What a DUF4160 domain-containing protein asks of a nanobody

What is the starting design, and how does it sit on its target? The target is a DUF4160 domain-containing protein from Cytophagaceae, and the binder is a nanobody, a single antibody domain that usually grips through three loops, CDR1, CDR2 and CDR3. Residues are numbered sequentially along each chain shown.

Target sequence: MPTIFRKQGWRVFFYSNEGNEQMHIHAIKGETEVKYWISQKLNMISYANSFNLKPMQQREIEELLIEQLPRIIKTWNNYFNFYQ

Starting nanobody: EVQLVESGGGLVQAGDSLRLSCTASGRISSINLIAWFRQAPGKEREFVSVISRKTGYTDYADSVRGRFSISADSAKNTVYLQMNSLKPEDTAVYYCAVRLSPIVHNYKSEDEYDHWGQGTQVTVSS

Predicted complex (target, then binder):
């Protein structure tokens, strides 16, 4: 589970076996889990699903993902393009 | 605080071309997507085309793919819809819309868009 970054108690990562799926990330903080789809074509993100996510936490993680979007895209592409 | 002004509509004959413009003003730095929708009388508003402001990615409804082309002039804050080989079925009010958030689920859904122009009428006679 490569970690992309840690910030504000969030760990943002992806699973190494999901490279054939649409680009996405998982984020965890305590008992909270959330998944977002990443569109490189649009430079945008889309909510997928979550467990125990409160509205304030959702705003927090979305701001982090938007801020780190270039790093997320680069890390995903470097990992999966290298091992393919 | 974003204003959108469409222009370029009119009456044309089948087979003609027409170019629509959508000019944005106000707090435009947040614009992530610019899209065209259309609504024919008695029908629901439908997606026509979209362009990403940041990447230039475009997409089209199947009914217009190959005939319509969306483009942007960032210096003028204007998006164009070039409509070629027009058909009577293209008759509609055409609306420009913008998405101000970097978060989107389905850019073909009108519910995703935050601001709309008033529309411009395109009428294609046979």
């Amino acid at each position: 589970m490569p970690t992309i970054f840690r910030k504000q108690g969030w760990r943002v990562f992806f699973y190494s076996n999901e490279g054939n799926e649409q680009m996405h990330i998982h984020a965890i903080k305590g008992e909270t889990e959330v998944k977002y789809w990443i569109s490189q074509k649009l430079n945008m993100i889309s909510y997928a699903n979550s467990f125990n996510l409160k509205p304030m936490q959702q705003r927090e993680i979305e701001e982090l993902l938007i801020e780190q979007l270039p790093r997320i895209i680069k890390t995903w592409n470097n990992y999966f393009n290298f091992y393919q | 605080e974003v204003q959108l002004v469409e222009s370029g509509g009119g009456l044309v004959q089948a087979g003609d071309s027409l170019r629509l413009s959508c000019t944005a003003s106000g707090r435009i730095s947040s614009i992530n997507l610019i899209a065209w929708f259309r609504q024919a009388p008695g029908k629901e508003r439908e997606f026509v085309s979209v362009i990403s402001r940041k990447t230039g990615y475009t997409d089209y409804a199947d009914s217009v793919r190959g005939r319509f082309s969306i483009s942007a002039d960032s210096a003028k804050n204007t998006v164009y819809l070039q409509m070629n080989s027009l058909k009577p079925e293209d008759t509609a009010v055409y609306y420009c819309a913008v998405r101000l958030s970097p978060i989107v689920h389905n850019y073909k859904s009108e519910d995703e868009y935050d601001h709309w122009g008033q529309g411009t009428q395109v009428t294609v006679s046979s």

The nanobody's CDR3 runs beside the target strand N43 to S46. Binder residues P102 and V104 each share a backbone-to-backbone hydrogen bond with target I45, and V104's backbone also bonds to S46. Around them, P102 rests against I66 on a target helix, I103 lies against I45, E62 and I66, V104 covers M44, and H105 hydrogen-bonds to S46. From CDR1, N32 and L33 sit against M44. From CDR2, the side chain of T55 hydrogen-bonds to the backbone of K41, while T55 and Y57 both lie over K41 and L42. Y107, late in CDR3, also covers L42.

Are these results measured? No, structures and outcomes alike are computed: each effect comes from comparing how a predictive model judges the interface with and without the change. Each trial is set against the incumbent, the best design so far.

For my report I need a short answer, if you would be so kind: what is the expected effect of S52→W on binding? It is expected to diminish binding by a wide margin, so the incumbent stays. S52, in CDR2, only grazes target L42. The tryptophan that replaces it has no position the model can settle on. A plausible reason is sheer size, since a large aromatic ring takes the place of a very small side chain.

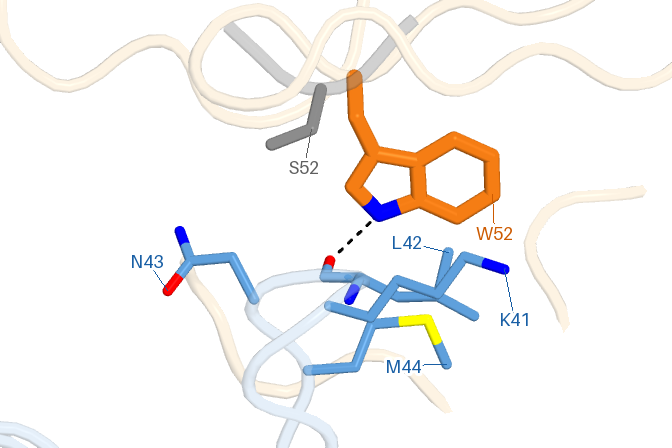
Close-up of S52→W, with the old side chain in gray, the new one in orange and target residues K41, L42, N43 and M44 in blue. Throughout, dashed lines are the polar contacts of just the one model drawn; the text counts only contacts that most of the models share.

Is there any binding benefit from I103→V + V104→I? Yes, a predicted benefit, and the pair becomes the incumbent. These CDR3 neighbors trade side chains. V103 still rests against I45 and E62 but no longer reaches I66. I104 keeps its cover over M44 and its backbone bonds to I45 and S46, while H105 loses its hydrogen bond to S46. Perhaps the larger nonpolar side chain is better spent over M44, though the two substitutions are not separated here.

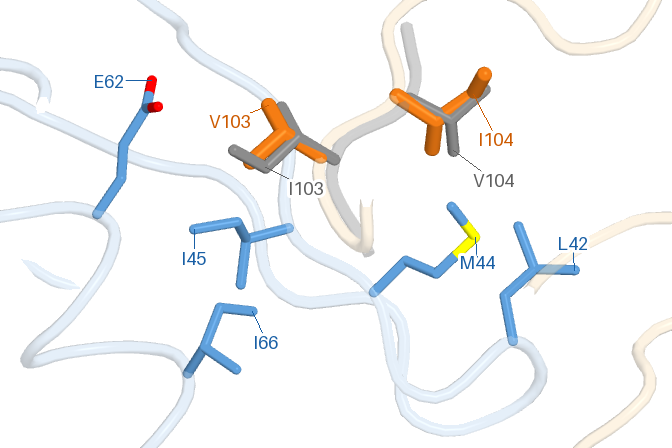
Close-up of I103→V + V104→I, with target residues L42, M44, I45, E62 and I66.

I'm worried S101→G + H105→L might wreck binding. Should I be? Yes, binding is predicted to worsen, and the pair is dropped. Both CDR3 positions are marginal in the incumbent: S101 brushes M44, and H105 brushes S46 and Y47. G101 and L105 do much the same, so the contacts do not explain the loss or say which substitution matters more.

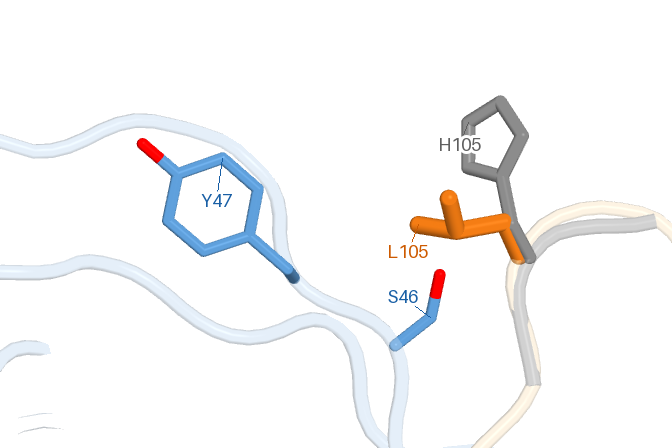
Close-up of H105→L, with target residues S46 and Y47.

Does T55→I weaken or strengthen binding to the target? It weakens it, and the predicted drop is large, so T55 stays. In the incumbent, this CDR2 side chain hydrogen-bonds to the backbone of K41 and lies against K41 and L42. I55 touches K41 and N43 instead, and the hydrogen bond is gone. The likely reason is polarity: isoleucine has no hydroxyl group with which to make that bond.

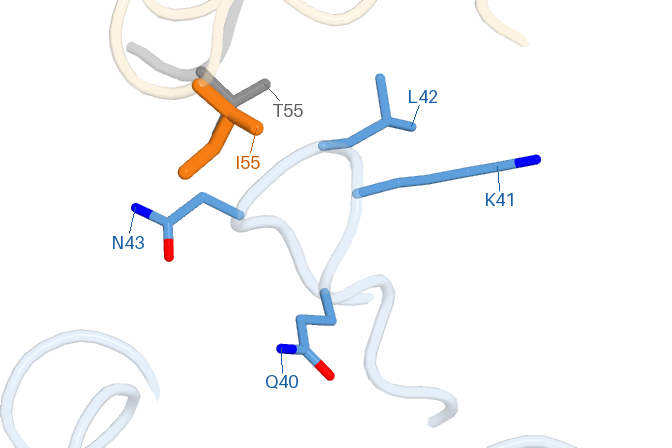
Close-up of T55→I, with target residues Q40, K41, L42 and N43.

Assume P102→R + I104→V were introduced. Is binding to the target predicted to drop? Yes, it is predicted to drop, and neither substitution is kept. On paper the arginine gains a good deal: its side chain hydrogen-bonds to N43, both to the side chain and to the backbone, while the contact with I66 and the backbone pairing with I45 remain. V104 keeps every contact that I104 had. The contacts therefore leave the result unexplained, and the pair cannot be untangled.

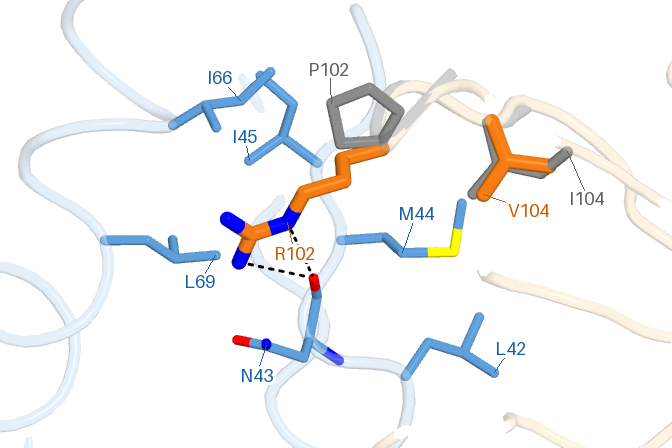
Close-up of P102→R + I104→V, with target residues L42, N43, M44, I45, I66 and L69.

True or false: compared with the incumbent, R99→P + P102→Y changes binding to the target very little. False; binding is predicted to deteriorate badly, and the incumbent stands. In CDR3, position 99 only skims M44 before and after, and Y102 keeps both the I45 pairing and the contact with I66. The changes appear elsewhere. N32 gains a side-chain hydrogen bond to the backbone of L42 and H105 settles against Y47, but T55 leaves L42 and I104 loses its backbone bond to S46. Losing that bond along the strand may be part of the cost, whichever substitution causes it.

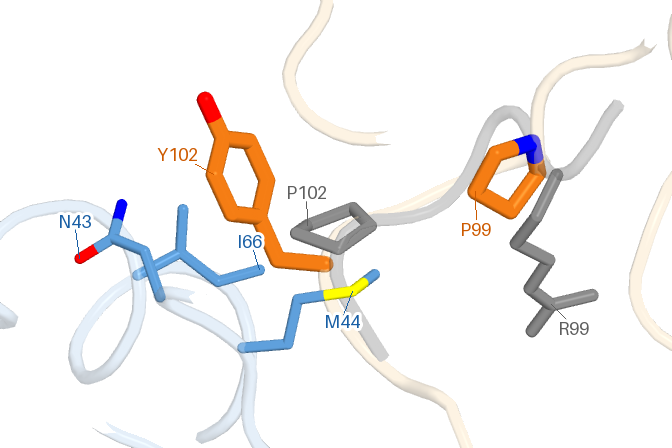
Close-up of R99→P + P102→Y, with target residues N43, M44 and I66.

What is the expected effect of L33→Y on binding? It is expected to diminish binding severely, so L33 remains. This CDR1 leucine lies against M44, a nonpolar contact. The model finds no dependable placement for the tyrosine. Its larger, more polar side chain may simply suit the spot less well.

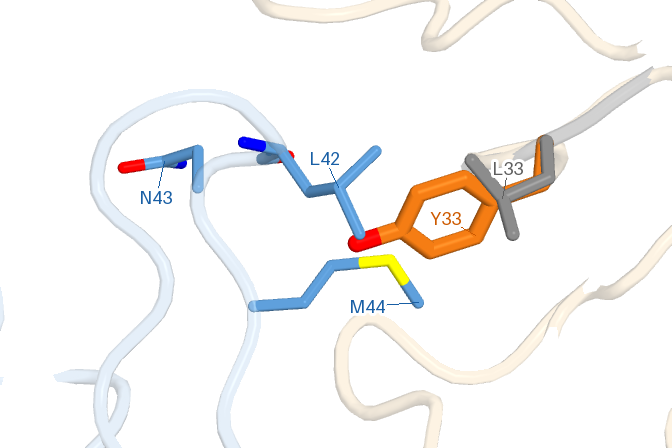
Close-up of L33→Y, with the variant laid onto the earlier design's pose and target residues L42, N43 and M44.

Any binding benefit from S101→D? None; it is a predicted liability, and S101 is retained. This CDR3 residue has only a glancing contact with M44, and so does the aspartate. The substitution adds a negative charge without gaining a partner on the target, which may count against it, but the contacts themselves show no difference.

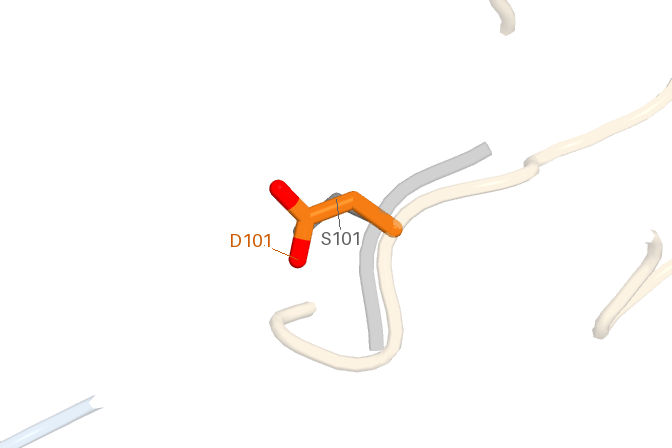
Close-up of S101→D, where no target residue is close enough to be drawn.

Should I be worried that L33→M might wreck binding? Yes, binding is predicted to worsen, and by a lot, so the leucine stays again. The contacts would suggest otherwise. M33 keeps M44 and adds L42, and H105 regains a hydrogen bond to S46. Nothing in that list accounts for the fall; it shows only that a fuller set of contacts does not guarantee a better prediction.

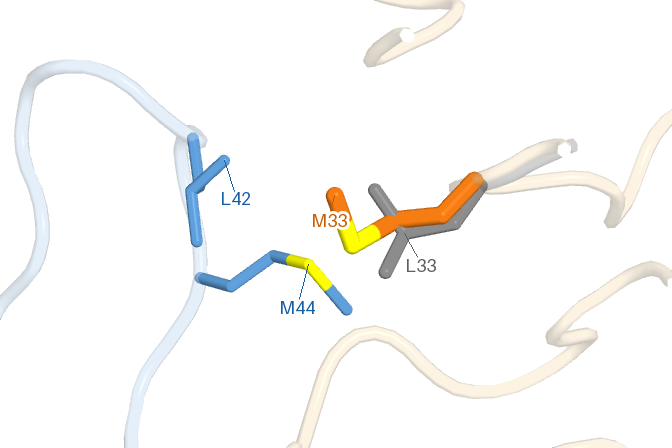
Close-up of L33→M, with target residues L42 and M44.

Does Y57→V + S101→P weaken or strengthen binding to the target? It weakens it, with a large predicted loss, and the incumbent is unchanged. Y57, in CDR2, spreads over K41 and L42, while S101 hardly meets M44. Neither replacement has a placement that can be trusted. Valine lacks the tyrosine's broad aromatic ring, which could explain some of the loss, but the proline arrives with it and may share the blame.

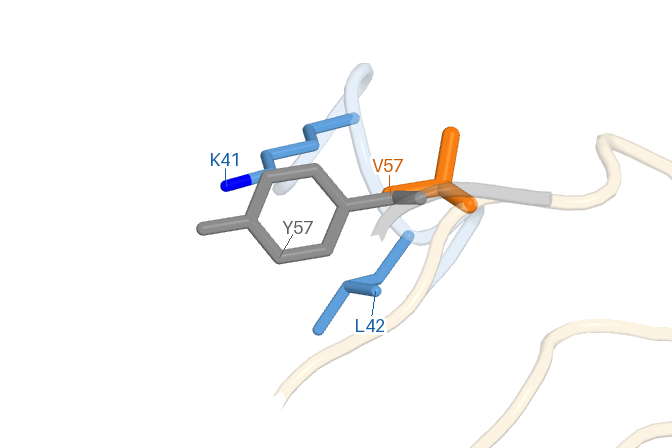
Close-up of Y57→V, with target residues K41 and L42.

If P102→M were introduced, would binding to the target be predicted to drop? No, it is predicted to rise, and M102 joins V103 and I104 in the new incumbent. The CDR3 proline touches I66 and pairs through its backbone with I45. The methionine keeps both and also lies against N43, although T55 gives up its contact with L42. A likely reason is that methionine's longer nonpolar side chain can touch the strand and the helix together.

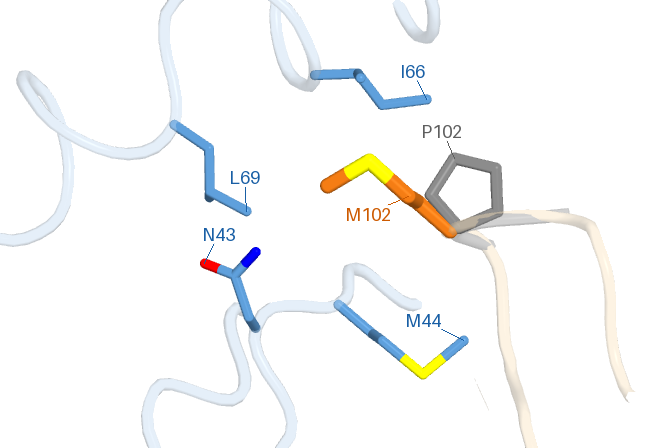
Close-up of P102→M, with target residues N43, M44, I66 and L69.

True or false: S52→R + D111→G changes binding to the target very little. False; binding is predicted to deteriorate, and both residues revert. R52, in CDR2, gains side-chain hydrogen bonds to the backbones of L42 and N43 and lies against L42 and M44, where S52 merely grazed L42. T55 also recovers L42. Position 111, in CDR3, has no lasting contact with the target either way. The visible changes are all gains, so they do not explain the outcome.

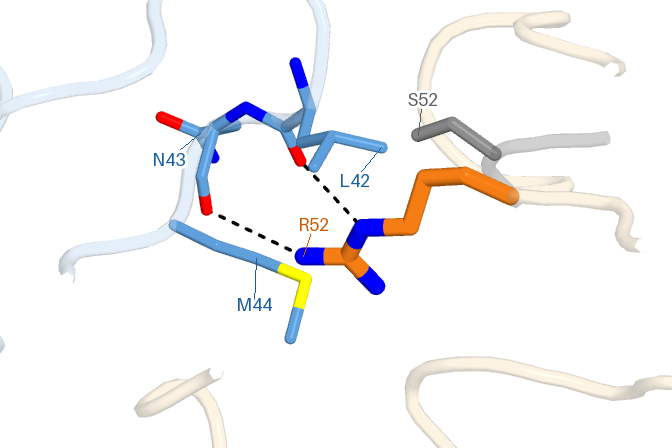
Close-up of S52→R, with target residues L42, N43 and M44.

And what is the expected effect of I34→V + S52→R? It is expected to diminish binding, so the incumbent holds. R52 makes the same new bonds and contacts as before. Position 34, in CDR1, has no lasting contact with the target as isoleucine or as valine. Again the contacts offer no reason, and the pair alone cannot assign one.

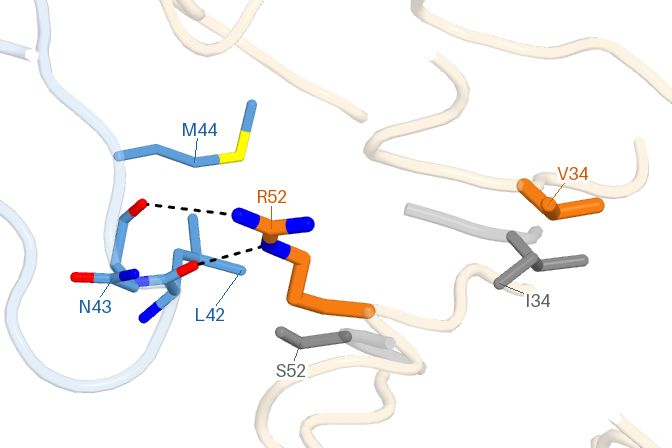
Close-up of I34→V + S52→R, with target residues L42, N43 and M44.

Is there any benefit from S52→R by itself? None is predicted; it is a liability, and S52 stays. This trial isolates the arginine. It bonds to the backbones of L42 and N43, lies against L42 and M44, and sees T55 return to L42, yet the design still ranks lower. One possibility is that burying a charged side chain costs more than these contacts repay.

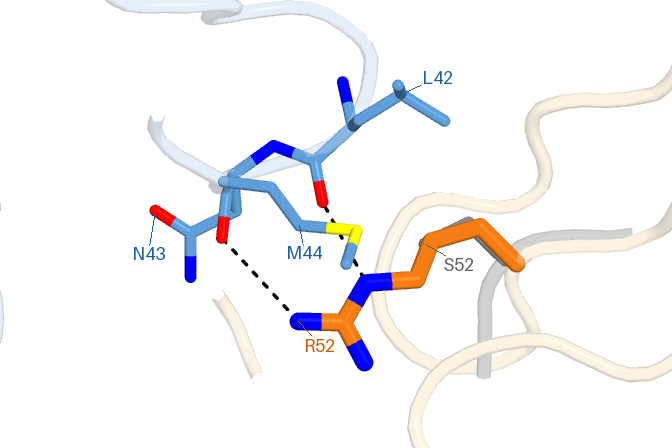
Close-up of S52→R alone, with target residues L42, N43 and M44.

Might N32→Q + S52→R wreck binding? Binding is predicted to worsen, though not drastically, and neither substitution is adopted. In the incumbent, N32 of CDR1 has just a fleeting contact with M44, and Q32 is no different. R52 repeats its familiar contacts. Since the arginine is unfavorable alone, it may account for the loss, but the glutamine's own effect is unknown.

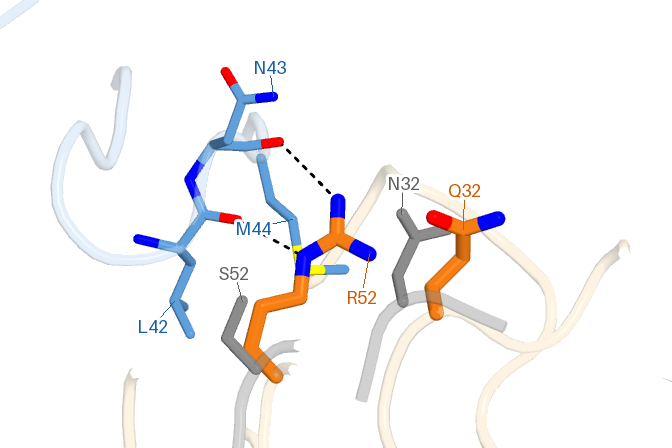
Close-up of N32→Q + S52→R, with target residues L42, N43 and M44.

Does K54→L + S101→N weaken or strengthen binding? It weakens it, according to the prediction, and the incumbent is kept. K54 in CDR2 scarcely meets N43, and S101 in CDR3 scarcely meets M44; their replacements do the same. The contacts give no explanation, and the two effects cannot be told apart.

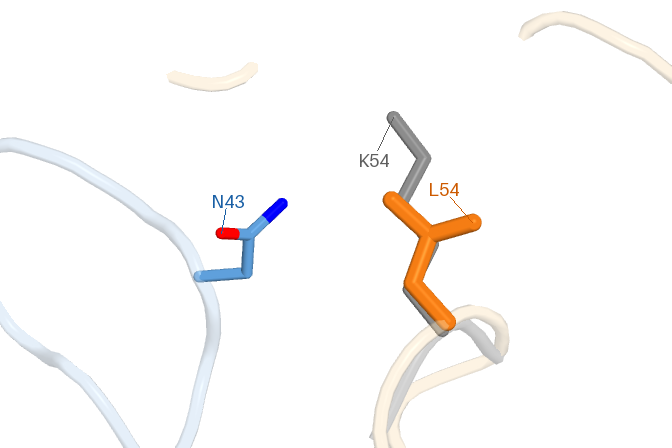
Close-up of K54→L, with target residue N43.

Assume M102→L were introduced. Is binding to the target predicted to drop? Yes, it is predicted to drop, so M102 stays. The leucine holds on to I66 and to the backbone pairing with I45, but it loses N43. Both side chains are nonpolar, so the likely difference is reach: leucine is shorter.

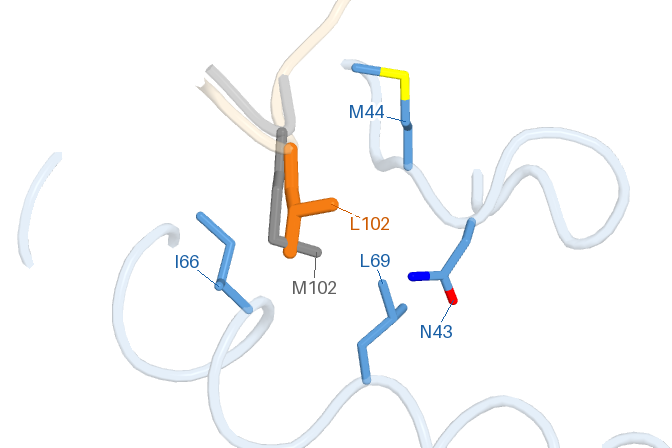
Close-up of M102→L, with target residues N43, M44, I66 and L69.

Which design comes out best? The one carrying P102→M, I103→V and V104→I. It is predicted to be far better than the starting design, with moderate confidence in its modelled interface. Whether it really binds is unknown.

Best design: EVQLVESGGGLVQAGDSLRLSCTASGRISSINLIAWFRQAPGKEREFVSVISRKTGYTDYADSVRGRFSISADSAKNTVYLQMNSLKPEDTAVYYCAVRLSMVIHNYKSEDEYDHWGQGTQVTVSS

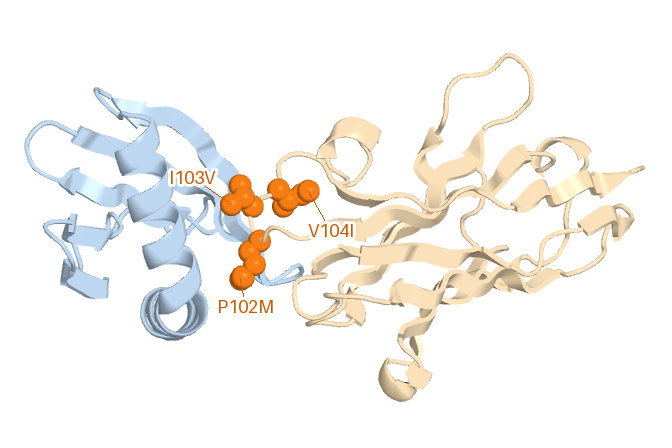
The whole final complex, with the target in pale blue, the binder in pale orange and the side chains that differ from the start as orange spheres.

So what does this target want from a binder? The predictions favor a CDR3 that pairs with the strand through its backbone, at I45 and S46, while its side chains cover the nonpolar surface nearby. At 102 they favor a long, nonpolar methionine that touches both N43 and I66; proline and leucine each rank lower in direct comparison, while arginine and tyrosine were tried only alongside other substitutions. Valine at 103 and isoleucine at 104 are favored as a pair, without showing which matters more.

Around that core, the predictions favor leucine at 33 against M44, since tyrosine and methionine each cost a great deal. They favor threonine at 55, whose side chain bonds to the backbone of K41. An aromatic tyrosine at 57, over K41 and L42, looks useful, but its only replacement was tested together with another change. Y107 covers L42 and was never varied.

What is best avoided? The predictions disfavor replacing the small serine at 52 with tryptophan or arginine, and putting a negative charge at 101; other changes at 101 appeared only in losing pairs. They also caution against counting contacts: R52 and M33 both gain them, and both are predicted to bind less well.